# Mutating a nanobody against a type II PCP domain

The target is a type II peptidyl carrier protein (PCP) domain from Actinomycetes: MPERDSHDSSTALIEKRVAEIWQDVLGMPDGTCDGTFFQLRGQSISAVRITGRIEDDLGIVVDVGVLFEDPDLAAFTREVLAARGAEGVAAGAGD

The starting binder is a nanobody: QVQLQESGGGLVQPGGSLRLSCAASGFTSEHAYMSWVRQAPGEGREWVSSIRWSRGTTFYAKSVKGRFTIARDNVKNTLYLLMDSLKSDDTAVYYCAKVDVYEPPDRDSWGQGTQVTVSS

Predicted structure:
């Protein structure tokens, strides 16, 4: 499937990197992405590791508390993309 | 290798205040996140607050936002948790943790914990 244009390439990169971090931290060796943060045995420090790696890799500040709302990967990825759009104005305002 | 030691816990009445400290010895990297995590009797560990050590960005659990303040002192290499308006639900052992997000979990550092008891 072709990418849309050059700014959509940065969205695709973010989506890919978020999925890689999610899989690496939550220990999904079989490649499945099904399940929510708690169903995948997410805990206090795994939430910090996920959001911390996103900040350091992608420069996007995501509220650690978002993970304790128990998102799945798709929902969490939407929060990361929303945080990119809100950065510098109201990080976390989209609660 | 980082070693962490919490202090400042104790018995307080509801509405009271405490300041927890976590002294860190050793290296704190640019990628370090320092966290407070608590565990009430019979419960799992509950994330309380985190700070990105290098930039000072702070995060709080909903249950403590507006009542607790996380802070750091880069000179003393010390993490603080200022707890106000304490409730019985805040009774727990409070641990500090240091996470370098690029290291595997077995490199994470944890303190031994400090007991906070909010007595009715």
């Amino acid at each position: 499937m072709p990418e849309r244009d050059s700014h959509d390439s940065s969205t695709a990169l973010i989506e890919k990197r978020v999925a890689e971090i999610w899989q690496d931290v939550l220990g999904m060796p079989d490649g499945t992405c099904d399940g929510t943060f708690f169903q995948l045995r997410g805990q206090s420090i795994s939430a910090v590791r996920i959001t911390g790696r996103i900040e350091d890799d992608l420069g996007i500040v995501v509220d650690v508390g978002v993970l304790f709302e128990d998102p799945d990967l798709a929902a969490f990825t939407r929060e990361v993309l929303a945080a990119r759009g809100a950065e510098g104005v109201a990080a976390g305002a989209g609660d | 290798q980082v070693q962490l030691q919490e202090s400042g816990g104790g018995l307080v009445q509801p509405g009271g205040s405490l300041r927890l400290s976590c002294a860190a010895s050793g290296f704190t990297s640019e990628h370090a996140y320092m966290s407070w995590v608590r565990q009430a009797p019979g419960e799992g560990r509950e994330w309380v607050s985190s700070i990105r050590w290098s930039r000072g960005t702070t995060f709080y659990a909903k249950s403590v936002k507006g009542r607790f303040t996380i802070a750091r002192d880069n000179v003393k290499n010390t993490l603080y948790l200022l707890m106000d308006s304490l409730k019985s639900d805040d009774t727990a052992v409070y641990y500090c943790a240091k996470v370098d997000v690029y290291e595997p979990p077995d490199r994470d550092s944890w303190g031994q914990g400090t007991q906070v008891t909010v007595s009715s």

The site comprises target residues S44, I45, V48, R49, G52, R53, E55, D56, D57, V64, G65 and F68 in helices, and V61, V62 and D63 in a loop. Both chains are numbered sequentially, without an antibody numbering scheme.

All structures and outcomes here come from prediction, and none from experiment. Each variant is built on and compared with the reference, the best design so far, which is initially the starting nanobody.

## R55K and D100E

R55K in CDR2 with D100E in CDR3 leaves predicted affinity about the same. Either residue at 55 only grazes target E55. Position 100 keeps its hydrogen bond to target R49 through the backbone, which may explain its tolerance.

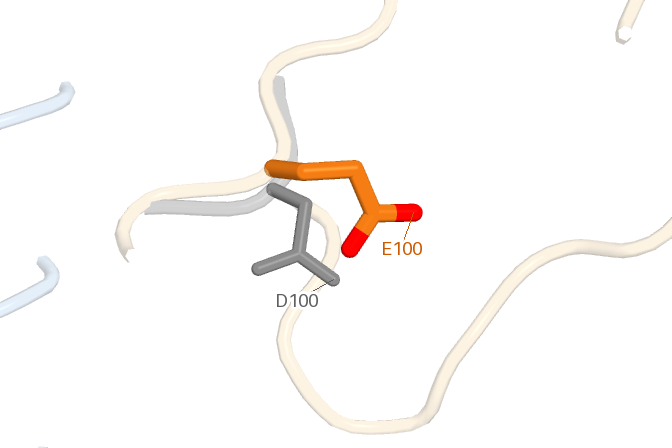
Close-up of D100E, old side chain gray and new orange, with no target residue (blue in other close-ups) near enough to draw. The close-ups each come from a single predicted structure, whose polar contacts are dashed; some don't hold up in repeat predictions, and the text doesn't count them.

## F59I

With F59I in CDR2, predicted affinity falls sharply. The phenylalanine rests against target V61, D63 and V64, whereas the variant cannot be placed reliably. A smaller, branched side chain probably cannot cover this patch as the ring does.

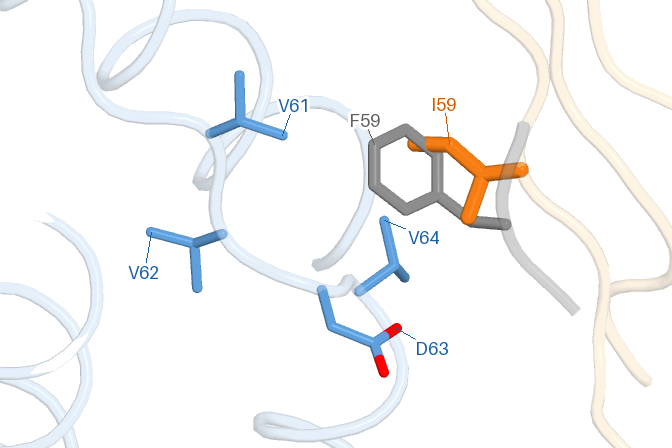
F59I beside target V61, V62, D63 and V64.

## R55L and T57A

The CDR2 pair R55L and T57A is computed to be unfavorable. Leucine grazes target E55 as arginine does, while alanine loses threonine's slight contact with target E55 and V61. Removing positive charge near an acidic surface may contribute, even though binder K65 gains a salt bridge to target D63.

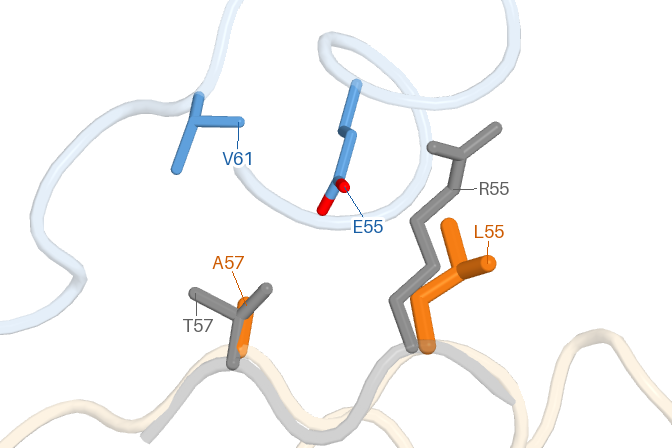
R55L and T57A near target E55 and V61.

## R52L and E103D

Predicted binding is much weaker with R52L in CDR2 and E103D in CDR3, and no dependable pose emerges. In the reference, binder R52 forms salt bridges with target E55 and D56, while binder E103 bonds to target R49 through its backbone. Losing the arginine is the likelier cause, though it is not isolated.

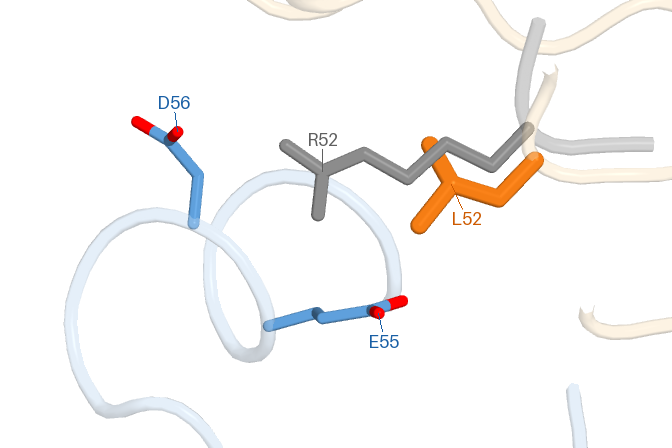
R52L beside target E55 and D56.

## Y33F and S35Y

Together, Y33F and S35Y in CDR1 are computed to be strongly unfavorable, leaving the pose uncertain. Phenylalanine lacks the hydroxyl for the hydrogen bond from binder Y33 to target E55. Tyrosine at 35 adds bulk where serine just reaches target I45 and V48, so crowding is also possible.

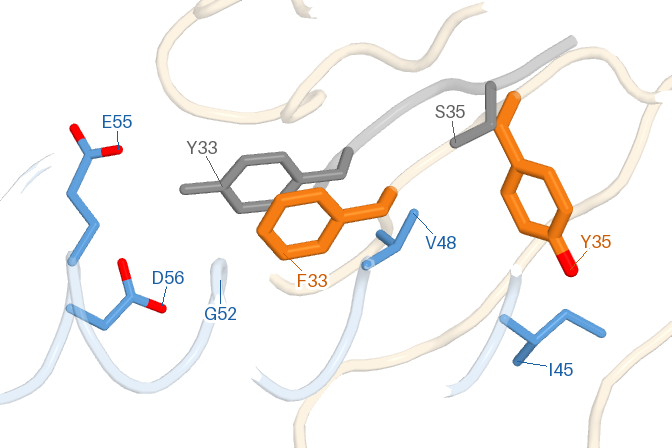
Y33F and S35Y with target I45, V48, G52, E55 and D56.

## R55K, T57R, Y102H and E103L

Combining R55K and T57R in CDR2 with Y102H and E103L in CDR3 makes predicted affinity rise. Binder K55 and R57 turn marginal contacts into salt bridges with target E55. Binder H102 lies against target R53 and D56 and hydrogen-bonds to D56, where tyrosine bonds to D57. Position 103 keeps its backbone bond to target R49.

Better charge matching is a plausible reason, but no single mutation can be credited. All four enter the new reference.

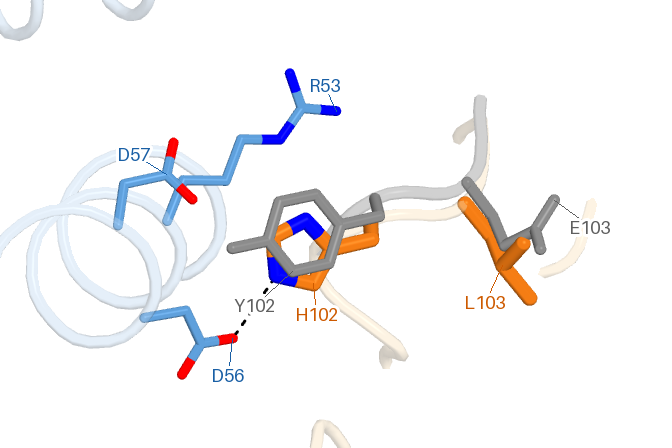
Y102H and E103L with target R53, D56 and D57.

## R57T and H102Y

The reversions R57T and H102Y weaken predicted binding. Position 57 loses its salt bridge to target E55, the hydrogen bond from position 102 returns from target D56 to D57, and binder V101 loses contact with target V48. Evidently binder K55 and L103 alone do not sustain the full gain.

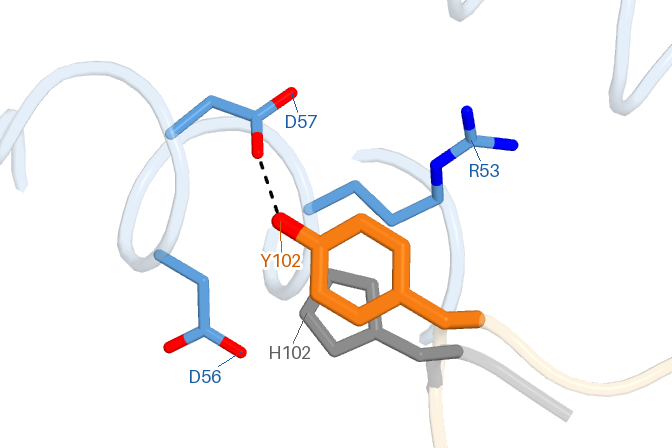
H102Y beside target R53, D56 and D57.

## P104G

P104G in CDR3 is computed to be neutral and is not retained. Proline and glycine alike only brush target R49.

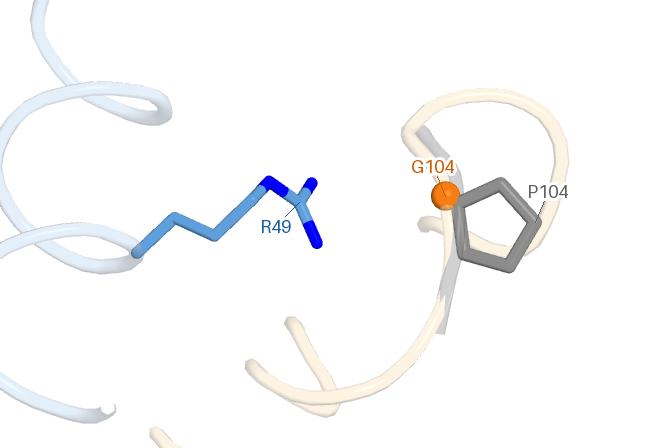
P104G near target R49.

## T58K

Predicted affinity hardly moves with T58K in CDR2. Neither side chain has a consistent target contact, so the added charge appears to find no partner.

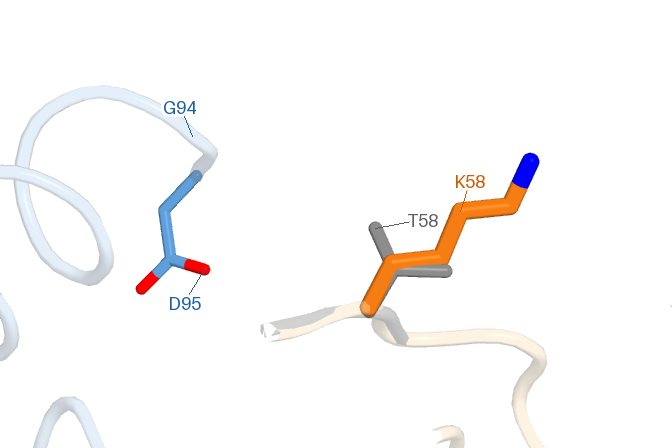
T58K with target G94 and D95.

## F59V and P105Y

F59V in CDR2 with P105Y in CDR3 gives far weaker predicted binding. Valine loses the ring's hold on target V61, D63 and V64, and binder H31 and W47 also shed contacts. The tyrosine keeps proline's contact with target R49, reaches S46 and hydrogen-bonds to the backbone of target V25, apparently without compensating.

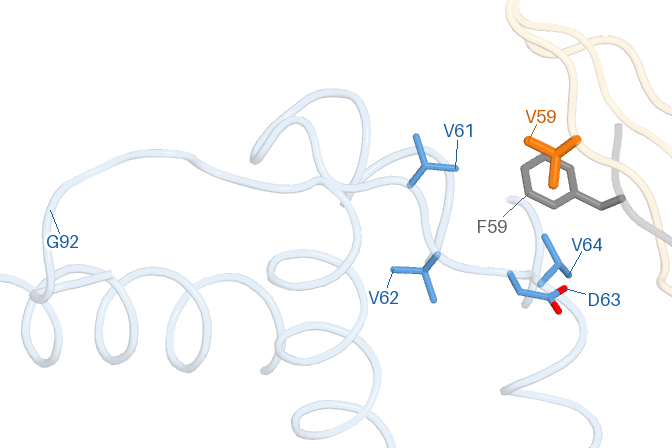
F59V with target V61, V62, D63, V64 and G92.

## K55R and R57T

Under the CDR2 reversions K55R and R57T, predicted affinity holds steady. Both positions give up salt bridges to target E55, so these seem dispensable. Set beside the R57T and H102Y variant, this suggests that binder H102 contributes to the earlier gain, although the two variants also differ at 55. The reference keeps K55 and R57.

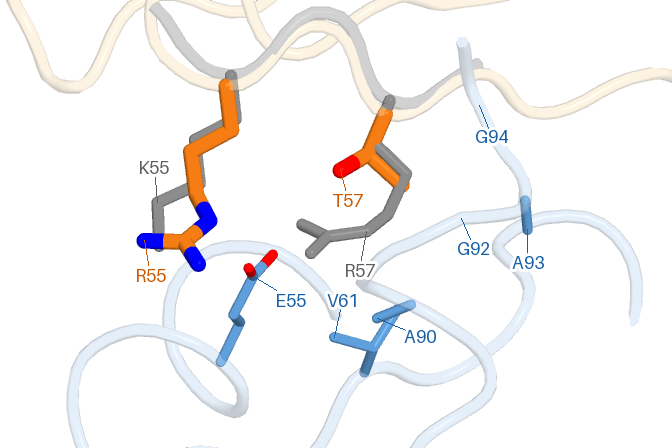
K55R and R57T with nearby target residues, including E55 and V61.

## F59Y

F59Y in CDR2 is computed to be unfavorable. Tyrosine gains a hydrogen bond to target E55 and still meets V64, but loses target V61 and D63. The polar hydroxyl may suit this largely hydrophobic patch poorly.

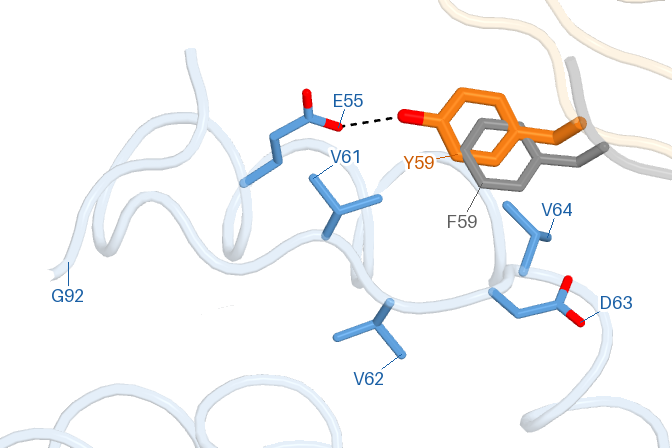
F59Y with target E55, V61 to V64, and G92.

## Y33K, R52Y, F59R and D108E

Predicted affinity falls steeply when Y33K, R52Y, F59R and D108E are combined across the three CDRs. The original residues engage much of the site, including a salt bridge from binder D108 to target R49. With no trustworthy pose for the variant, the loss cannot be apportioned.

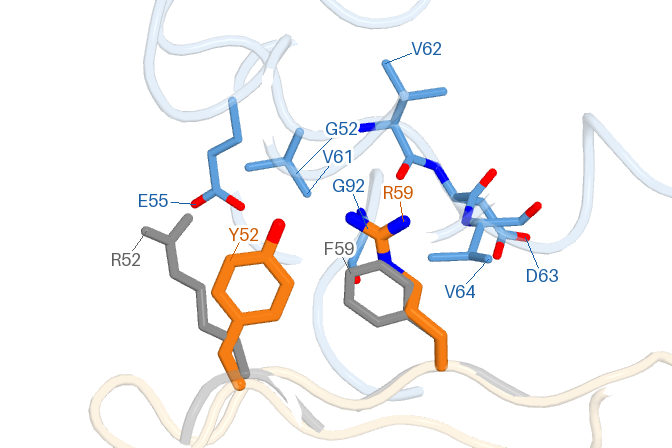
F59R and R52Y, laid onto the earlier design's pose, with target residues including G52, E55 and V61 to V64.

## Y33T

With Y33T in CDR1, predicted binding is stronger, and this variant becomes the reference. Threonine keeps contact with target V48 but gives up G52 and the hydrogen bond to E55, while binder R57 settles against target E55. The smaller residue may let its neighbors fit better. Since that hydrogen bond is expendable, S35Y becomes the likelier problem in the Y33F and S35Y pair.

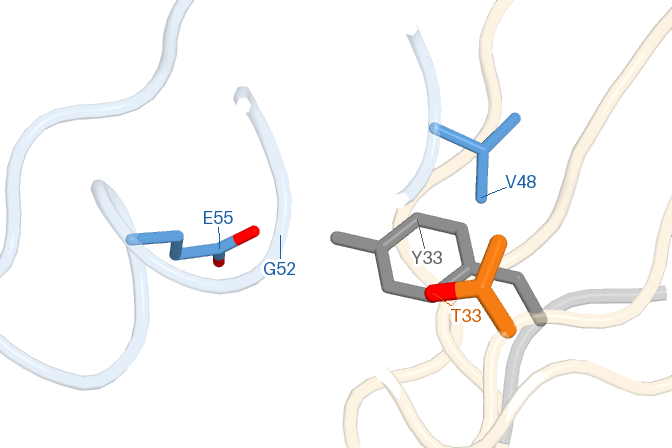
Y33T beside target V48, G52 and E55.

## R52F

R52F in CDR2 is computed to be highly unfavorable. Phenylalanine touches target G52 and V64 but cannot reproduce arginine's salt bridges to target E55 and D56 or its hydrogen bond to the G52 backbone. This single mutation supports a need for charge and hydrogen bonding here.

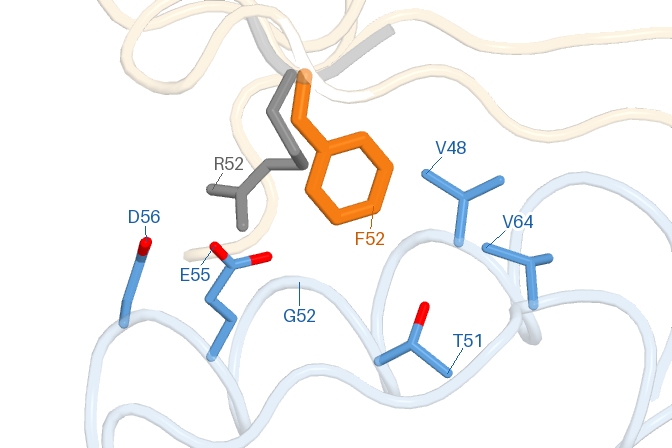
R52F among target V48, T51, G52, E55, D56 and V64.

## R57Y and F59Y

Introducing R57Y and F59Y into CDR2 lowers predicted affinity. Position 57 still contacts target E55 and V61 but loses its salt bridge, and binder V37 loses target S44. Binder Y59 bonds to target E55 and this time preserves the ring's contacts, so lost packing at 59 cannot explain both F59Y variants.

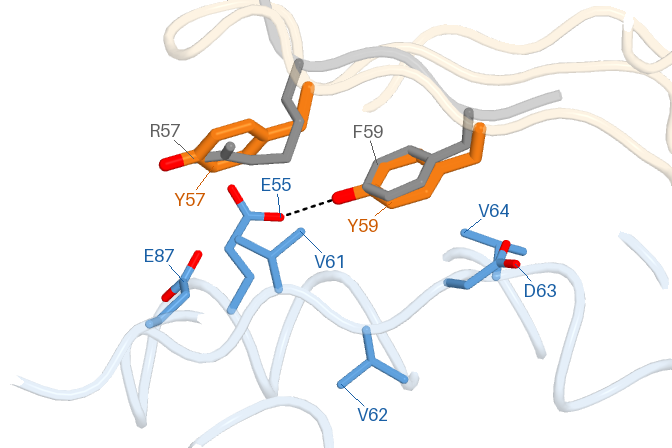
R57Y and F59Y with target E55, V61 to V64, and E87.

## A32I and P104G

Predicted affinity rises with A32I in CDR1 and P104G in CDR3, and both join the reference. The contacts do not explain why: before and after, position 32 has no stable target contact and 104 only skims target R49. The earlier neutrality of P104G points toward A32I, but that comparison has a different background.

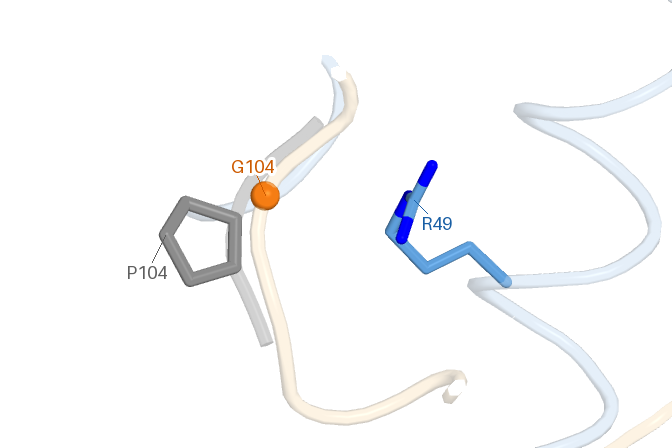
P104G beside target R49.

## S54D, H102G, D106E and R107H

S54D in CDR2 with H102G, D106E and R107H in CDR3 leaves predicted binding essentially unchanged, and the reference stands. Positions 54, 106 and 107 make no lasting target contact. Glycine loses histidine's packing and its hydrogen bond to target D56. New contacts may offset this, as binder H31 leans on target D56 and the backbone of binder L103 bonds to target R53.

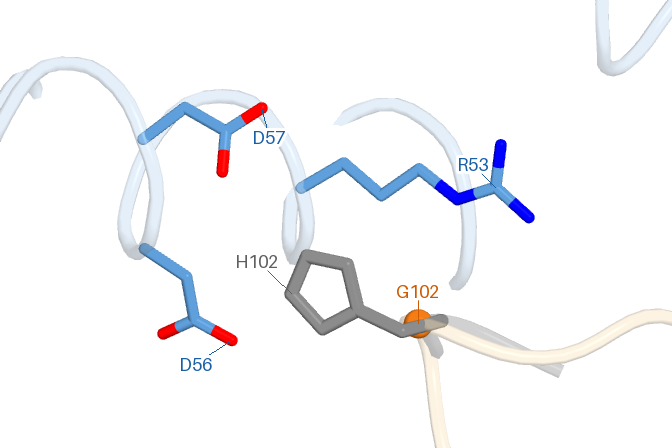
H102G with target R53, D56 and D57.

## The final design and the target's preferences

The best design carries A32I, Y33T, R55K, T57R, Y102H, E103L and P104G. Its predicted binding is far stronger than that of the starting nanobody, and its interface is modelled with confidence.

Its sequence is: QVQLQESGGGLVQPGGSLRLSCAASGFTSEHITMSWVRQAPGEGREWVSSIRWSKGRTFYAKSVKGRFTIARDNVKNTLYLLMDSLKSDDTAVYYCAKVDVHLGPDRDSWGQGTQVTVSS

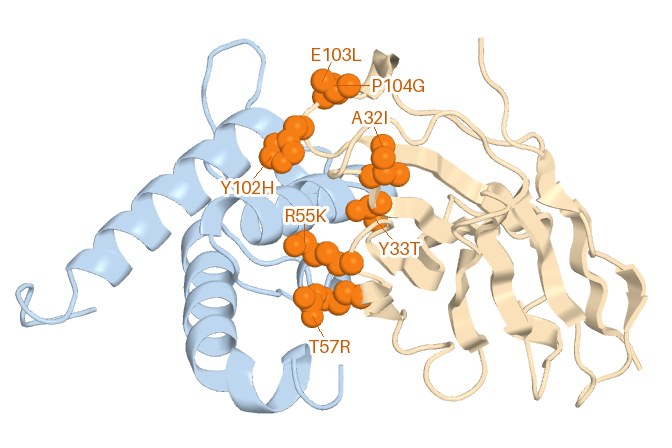
The final complex, with the target pale blue, the binder pale orange and side chains that differ from the start as orange spheres.

The predictions most clearly favor two binder residues: arginine at 52, facing target E55 and D56, and phenylalanine at 59, covering target V61, D63 and V64. They also prefer threonine to tyrosine at 33, against target V48. Basic residues at 55 and 57 and histidine at 102 suit the acidic surface, though each can be replaced without predicted loss in some combination. Isoleucine at 32 and glycine at 104 are favored as a pair.

Binder framework residues V37, W47 and W110, with V99 and V101 in CDR3, supply hydrophobic contact around target S44, I45, V48 and F68, but are untested by mutation. Target R49 is held by binder D108 and by backbone bonds from positions 100 and 103, where side chains have some freedom.

The predictions disfavor uncharged residues at 52, aliphatic or more polar replacements at 59, and possibly bulk at 35. An extra hydrogen bond or salt bridge does not by itself bring stronger predicted binding.